The target was the vertebrate histone deacetylase complex subunit SAP18.

Target sequence: MALESRLAQDTTQREPDKPIDREKTCPLLLRVFTSKTGHHHRTDEFARGSAPTSELQIYTWLDATLKELTSLVKEVNPEARRKGTHFSFAIVYPDPKRPVYRVREIGSTIAGRKGADDIMTLQSQKFQIGDFLDIAITLAGRGPPLPSRMLRPY

Starting minibinder sequence: MSDREIAKEFERLLEEEAERQDKKLKEGKITREELNEEKQKYFRKLFKEFLPKFKNKKYFLRLLQIKKFR

Predicted structure:
Amino acid sequence: MALESRLAQDTTQREPDKPIDREKTCPLLLRVFTSKTGHHHRTDEFARGSAPTSELQIYTWLDATLKELTSLVKEVNPEARRKGTHFSFAIVYPDPKRPVYRVREIGSTIAGRKGADDIMTLQSQKFQIGDFLDIAITLAGRGPPLPSRMLRPY
Amino acid sequence: MSDREIAKEFERLLEEEAERQDKKLKEGKITREELNEEKQKYFRKLFKEFLPKFKNKKYFLRLLQIKKFR
């Protein structure tokens, strides 16, 4: 054991993220809220004693990646499995100065496509116990709609 | 007991507790925040109890990631 590793455990300084041994670490209950509108939930939807209705609760670890979380969301949302579906991730956390929540975007993934954020972890984005995850889903096949004038008015 | 049988027992216990917890919430005996704390405590208890019973611990860890609660 090096003295430097003991000094690096000082609670006033942030160490690099440590590997998690999932076989020795009880997972945390992660509250996940989803939106299929492509927009994250508003902060006031978390502050009024109610949560958005699309809550998913999963047990996972802080080293969960956005790719791993995308796979879990797809297991319970069949329409989001379509190749090209976009997943925007945000952490919902308490404001340090006010009794309200804030929403902070952290990254995104696309179903069936490799992306730079795929390997991003919750702990790398400073997810803390008590935070929530908000996921804005933009469904695949949302190309420009046919102009409504062509479909409705003659 | 096989890992699959152990997993069924784990899932049965979680489901039974979830039903009791939902009843408490509906009856106004606990808040949503208290319910979430009870869920984590009960899950931690079962995790510690059941993890050593599995021959393939990775099978158990994978099982945990697919559980949905409402």

All structures and binding effects reported here were predicted by computation, and none was measured.

The first mutant combined Ile66Gln and Lys67Ile, and its predicted affinity came out far ahead of the starting design. Binder position 66, in helix 3, had no stable target contact with either side chain. In the following loop, Lys67 had also lacked one, whereas Ile67 lay against target Tyr59, an aromatic surface suited to a nonpolar partner. Binder Leu64 also gained contact with target Pro27 and Trp61, and binder Lys68 with target Ile58. Neither mutation was tested alone. Both were kept, and this mutant became the reference, the best design so far on which later mutations were made.

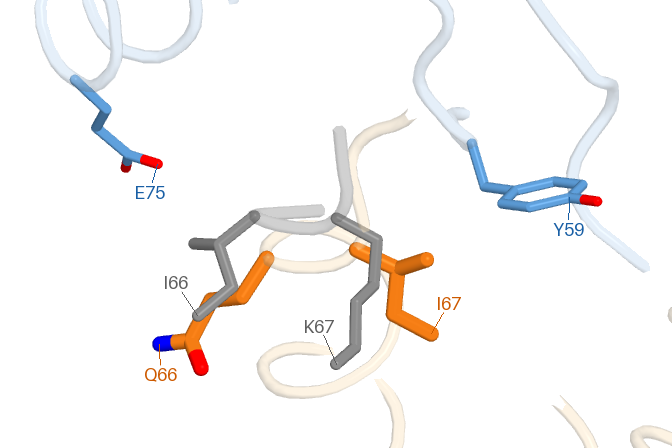
Lys67Ile and Ile66Gln near target Tyr59 and Glu75, with old side chains in gray, new ones in orange and target residues in blue. Dashes in these pictures mark polar contacts in a single prediction; the text counts only contacts that most of the models share.

The predicted outcome of Phe43Leu with Leu51Tyr, both in helix 2, was a large loss of binding. Leu43 retained the contacts of Phe43 with target Cys26, Pro27 and Tyr59. Tyr51 rested against target Glu23, which Leu51 had only grazed, and hydrogen-bonded to its backbone. However, the hydrogen bonds from binder Lys39 to target Gln57 and from binder Gln65 to target Thr60 disappeared, which may have outweighed that addition. The pair was discarded.

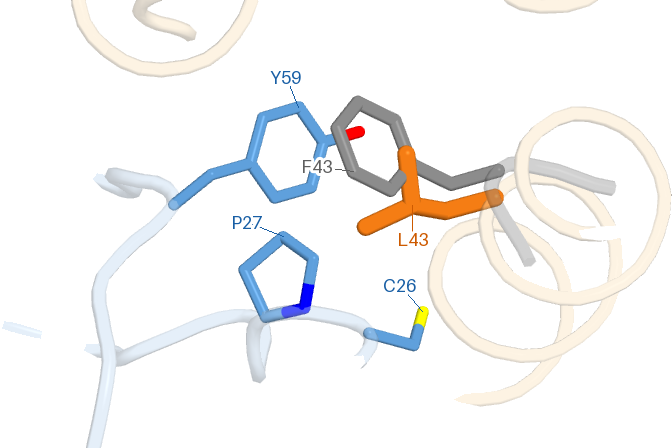
Phe43Leu with target Cys26, Pro27 and Tyr59.

When Phe43His and Lys68Phe were made together, the binder was predicted to bind worse than the reference. The smaller, more polar His43 kept target Tyr59 but lost Cys26 and Pro27. Phe68 remained among target Ile58, Glu75 and Val76 and exchanged Leu56 for Leu72, but could not form the lysine's salt bridge to Glu75. Binder Gln40 also lost its hydrogen bond to the backbone of target Pro27. Either mutation could have been responsible, and neither was kept.

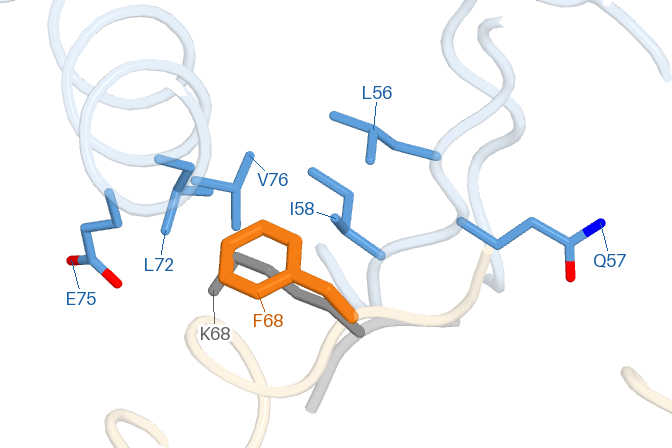
Lys68Phe with target Leu56, Gln57, Ile58, Leu72, Glu75 and Val76.

Put simply, Glu33Trp made the modelled binder hold the target far less tightly. Glu33, in helix 2, had only brushed target Arg48, while the tryptophan reached target Tyr101 and Phe132, and binder Asn36 gained contact with target Arg31. The hydrogen bond from binder Gln65 to target Thr60 was again lost, suggesting that the new aromatic contacts came at the expense of the fit elsewhere. Glu33 was retained.

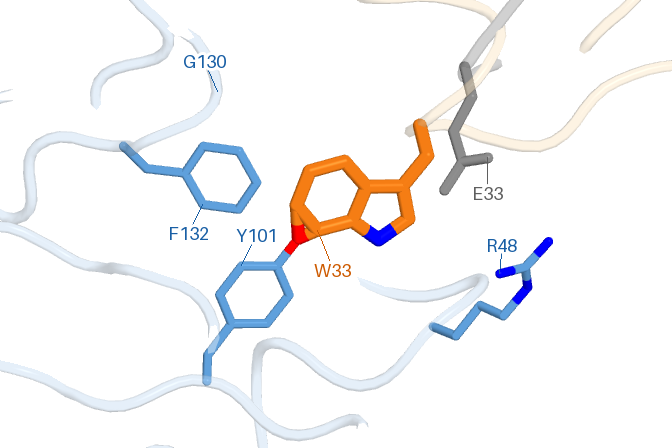
Glu33Trp with target Arg48, Tyr101, Gly130 and Phe132.

In silico, the affinity of the Phe47Val mutant declined sharply relative to the reference. From helix 2, the phenylalanine ring had covered Thr25, Cys26 and Pro27 in a target loop, whereas valine reached only Cys26. A short branched side chain was probably too small to cover this surface, and the mutation was dropped.

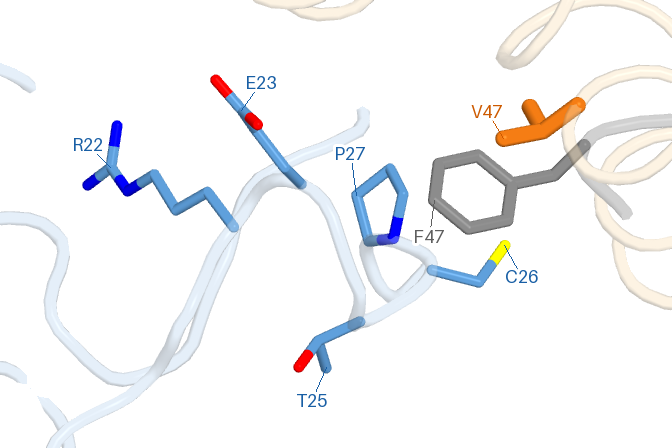
Phe47Val with target Arg22, Glu23, Thr25, Cys26 and Pro27.

Glu33Tyr together with Arg70Lys weakened predicted binding. Tyr33 found no lasting partner in place of the marginal contact between Glu33 and target Arg48. At the binder's C-terminus, Arg70 had skimmed target Glu55 and Val76, and Lys70 skimmed only Glu55. As with tryptophan at position 33, binder Gln65 lost its hydrogen bond to target Thr60. This hinted at a shared cost of placing an aromatic residue there, although Arg70Lys may have contributed. The reference was unchanged.

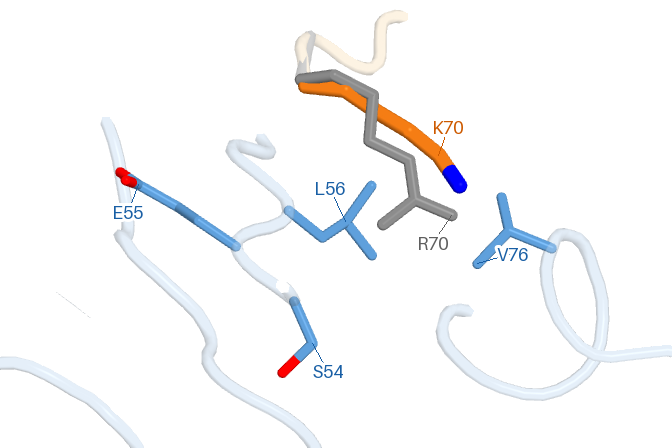
Arg70Lys with target Ser54, Glu55, Leu56 and Val76.

The computed affinity of the Leu64Ala mutant came out ahead of the reference. Leu64, in helix 3, had pressed against target Pro27 and Trp61, whereas alanine made only slight contact with target Tyr59. Other binder residues changed partners. Phe47 gained target Trp61, Gln40 gained Leu29, and Lys39 formed a hydrogen bond to Tyr59 involving the backbone, while Phe43 lost Cys26, Phe47 lost Thr25 and Leu61 lost Glu23. Removing the leucine's bulk may have let the helices settle more favorably against the target. This mutant became the reference.

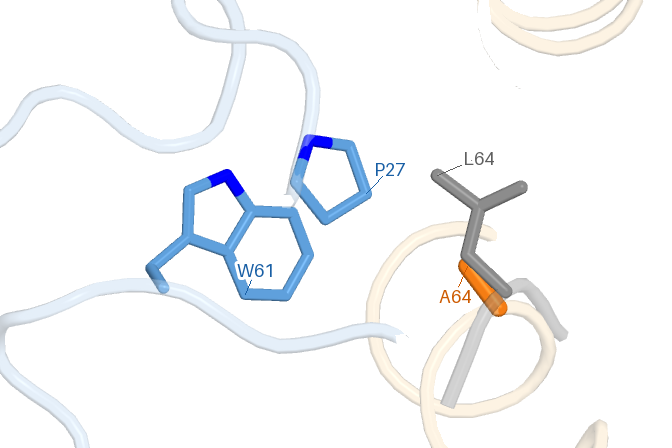
Leu64Ala with target Pro27 and Trp61.

The computed outcome of Phe47Gln was a large loss of binding. In the new reference, Phe47 lay against target Cys26, Pro27 and Trp61, a largely nonpolar patch poorly suited to an amide. The mutant could not be placed on the target with confidence, so its contacts could not be interpreted. Taken with the valine result, this suggested that position 47 needed both size and hydrophobicity, and Phe47 stayed.

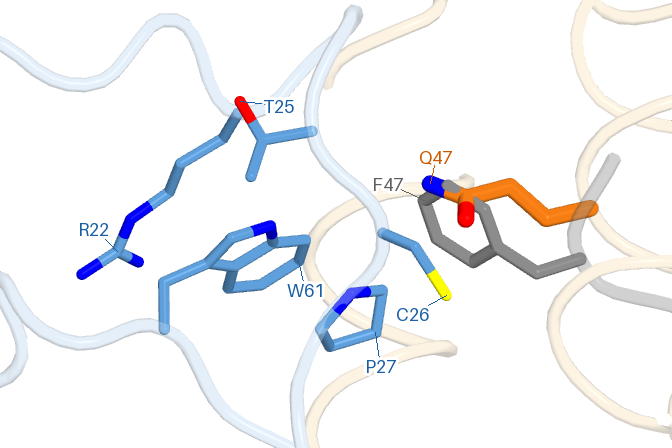
Phe47Gln with target Arg22, Thr25, Cys26, Pro27 and Trp61.

With Lys39Tyr and Gln65Leu, the binder was expected to bind far worse. Lys39, in helix 2, had hydrogen-bonded to target Gln57 and Tyr59. Gln65, in helix 3, had hydrogen-bonded to target Thr60 and Glu68 while fitting against Thr60, Trp61 and Leu72. No reliable bound arrangement emerged for the mutant. Disruption of these polar interactions was a plausible cause, but the effects of the mutations could not be separated, and both were rejected.

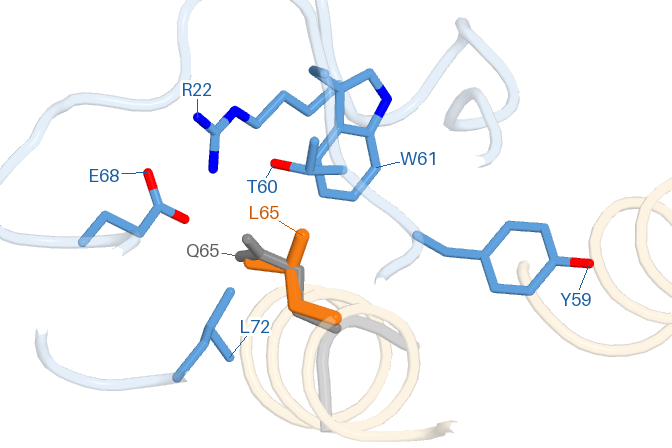
Gln65Leu with target Arg22, Tyr59, Thr60, Trp61, Glu68 and Leu72.

Lys48Arg left the binder holding the target about as tightly as before in the prediction. Lys48, in helix 2, had touched target Cys26, and the arginine made no persistent contact. The lysine's contact therefore appeared to contribute little. The mutation was not carried forward.

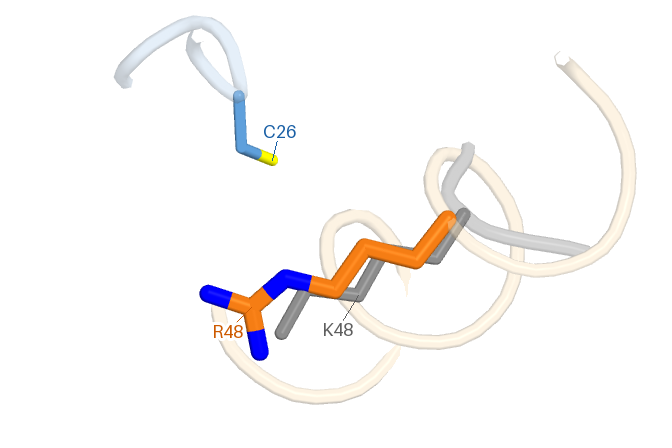
Lys48Arg with target Cys26.

In silico, the affinity of the Asn36Thr mutant was on par with the reference. This helix 2 position exchanged a hydrogen bond to target Gln57 for contact with target Leu29. Binder Leu61 and Ile67 gained contact with target Glu23 and Tyr59, respectively, but binder Arg32 approached the like-charged target Arg31. The bond from binder Lys39 to target Tyr59 and the contact of binder Gln40 with target Leu29 were also lost. These changes apparently balanced, and Asn36 remained.

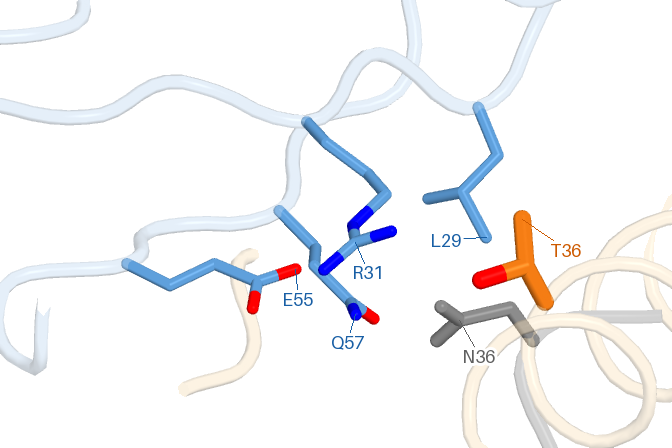
Asn36Thr with target Leu29, Arg31, Glu55 and Gln57.

Gln65Met weakened modelled binding. Methionine preserved the contacts with target Trp61 and Leu72 but lacked the amide that had hydrogen-bonded to Thr60 and Glu68. Elsewhere, binder Ile67 gained target Tyr59 and binder Gln40 lost target Leu29. A flexible nonpolar side chain of similar size seemed unable to replace the polar interactions, and it was not adopted.

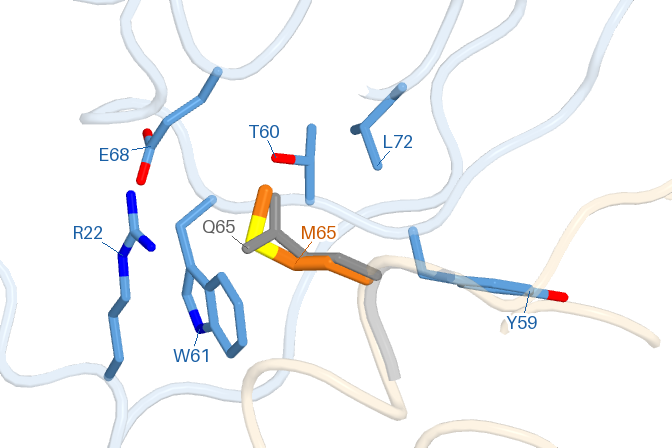
Gln65Met with target Arg22, Tyr59, Thr60, Trp61, Glu68 and Leu72.

The predicted affinity of the Gln65Tyr mutant came out far behind the reference. The ring contacted target Thr60, Trp61 and Leu72, as glutamine had, but its hydroxyl did not restore the hydrogen bonds to Thr60 and Glu68. Binder Phe43 and Leu61 regained target Cys26 and Glu23, respectively, while binder Gln40 lost target Leu29. Every replacement of Gln65 had fared worse, consistent with a need for a well-placed amide, and the glutamine was kept.

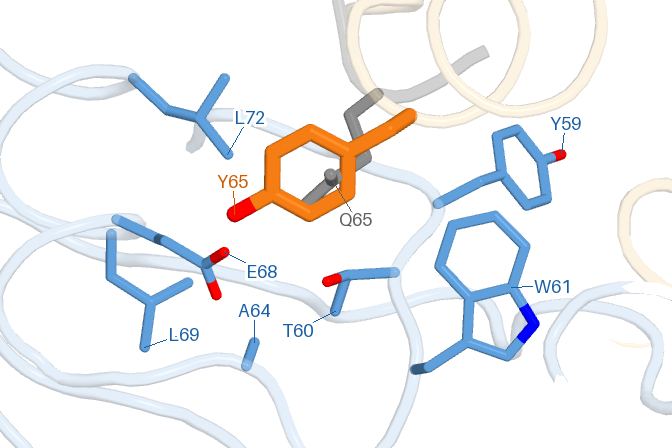
Gln65Tyr with target Tyr59, Thr60, Trp61, Ala64, Glu68, Leu69 and Leu72.

The modelled outcome of Lys68Arg was a loss of binding. From the binder's terminal loop, Lys68 had run along target Leu56, Ile58, Leu72 and Val76 and paired with Glu75. Arginine kept the salt bridge and the Leu56 and Val76 contacts and hydrogen-bonded to the backbone of Leu72, but no longer lay against Ile58 or Leu72. Binder Phe69 also lost its backbone-to-backbone hydrogen bond with target Gln57. Charge alone thus seemed insufficient, with the slimmer lysine probably fitting the site better. Lys68 was retained.

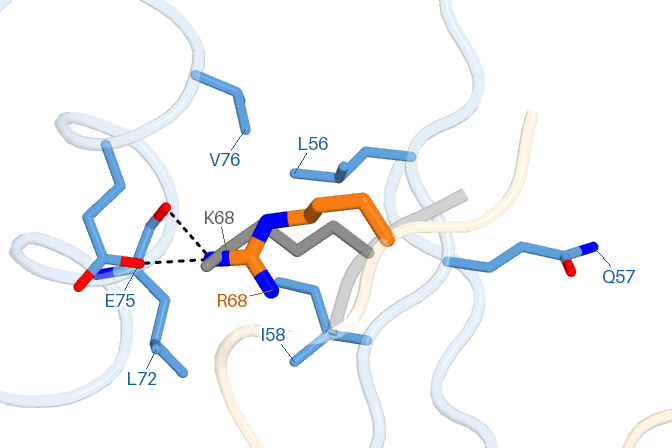
Lys68Arg with target Leu56, Gln57, Ile58, Leu72, Glu75 and Val76.

When Leu61Phe was introduced in helix 3, the binder was predicted to bind far worse. The phenylalanine kept the leucine's contacts with target Arg22 and Trp61 and added Glu23. These contacts did not explain the loss, although a rigid ring may have been harder to accommodate. The mutation was discarded.

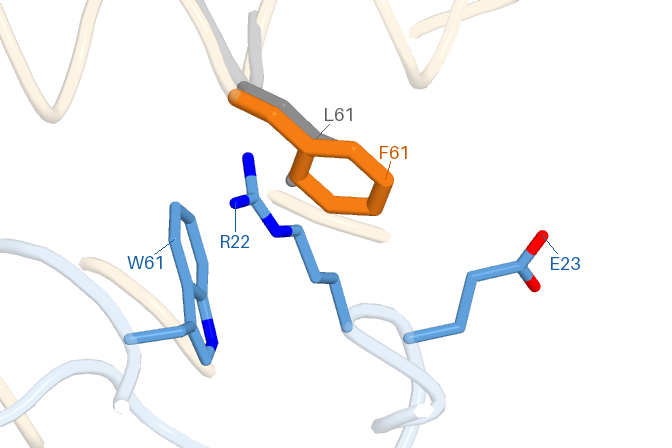
Leu61Phe with target Arg22, Glu23 and Trp61.

Leu61Trp made the modelled binder hold the target less tightly than the reference. The new side chain likewise added target Glu23 to the existing contacts with target Arg22 and Trp61, and binder Lys68 lost its close packing against target Glu75. The penalty was smaller than with phenylalanine, so it did not simply follow size, but neither aromatic residue matched leucine. Leu61 stayed.

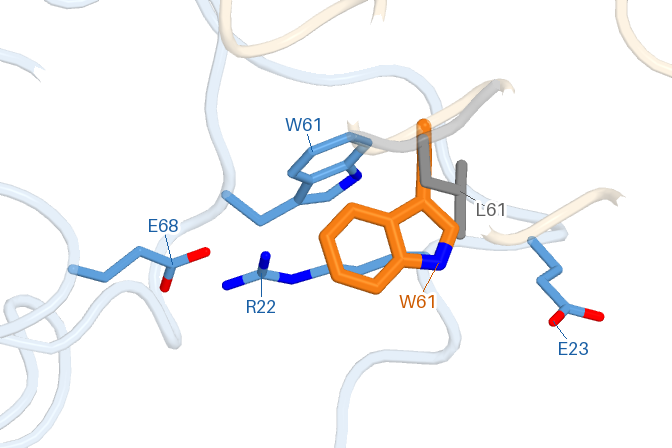
Binder mutation Leu61Trp with target Arg22, Glu23, Trp61 and Glu68.

In silico, the affinity of the Arg70Gln mutant improved over the reference. The terminal arginine had hydrogen-bonded to the backbone of target Val76, whereas glutamine rested against Leu56 on a target strand. Binder Gln40 lost contact with target Leu29. The shorter, neutral side chain may have seated the tail more comfortably, though the contacts offered no clear explanation. This mutant became the reference.

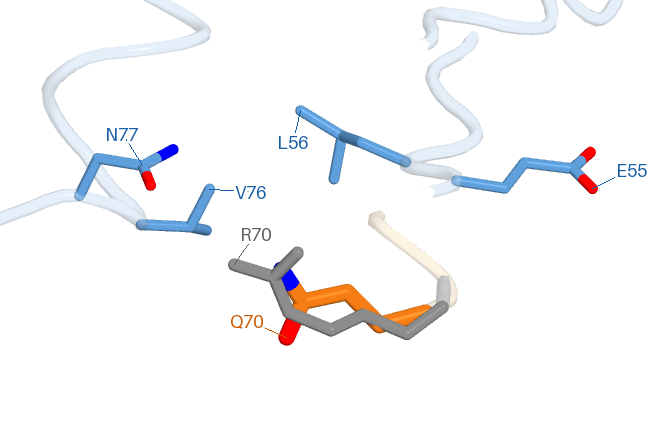
Arg70Gln with target Glu55, Leu56, Val76 and Asn77.

Lys39Arg had no real effect on predicted binding. Arginine reproduced the lysine's contact with target Leu29 and its hydrogen bonds to Gln57 and Tyr59, suggesting that either long basic side chain suited this position. The reference kept Lys39.

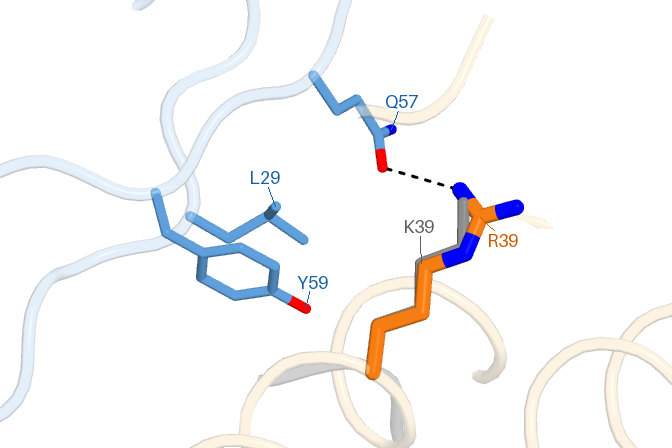
Lys39Arg with target Leu29, Gln57 and Tyr59.

The best design overall carried Leu64Ala, Ile66Gln, Lys67Ile and Arg70Gln. Its interface was modelled with confidence, and it was predicted to bind far better than the starting design.

Final sequence: MSDREIAKEFERLLEEEAERQDKKLKEGKITREELNEEKQKYFRKLFKEFLPKFKNKKYFLRLAQQIKFQ

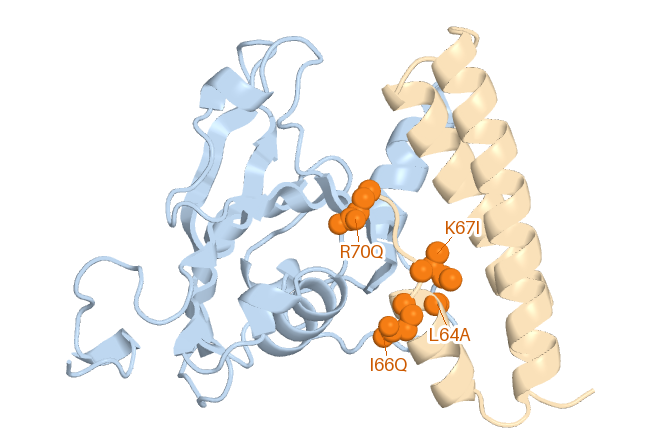
The whole final complex, with the target in pale blue, the binder in pale orange and side chains that differ from the start as orange spheres.

Taken together, the predictions favored a binder that covered the target's nonpolar surface around Pro27, Tyr59 and Trp61 while preserving the hydrogen bonds beside it. In binder helix 2, position 47 called for a large hydrophobic side chain, with phenylalanine preferred to valine or glutamine. Phe43 was also best retained, although it was only changed in double mutants. Lysine or arginine at position 39 engaged target Gln57 and Tyr59, and the unvaried Gln40 bonded to the target backbone at Pro27 and Leu29. Positions 36 and 48 tolerated the conservative changes tried.

In binder helix 3, the predictions favored leucine at 61, a small residue at 64, and glutamine at 65 to bond with target Thr60 and Glu68. In the tail, they favored lysine at 68, which combined nonpolar contact with a salt bridge to target Glu75, the Phe69 backbone paired with target Gln57, and glutamine at 70. Isoleucine at 67, against target Tyr59, was favored together with Gln66. The changes to avoid were aromatic residues at binder positions 33 and 61, shrinking or adding polarity to position 47, and any gain in contact that cost the hydrogen bonds of Gln65 or the Phe69 backbone.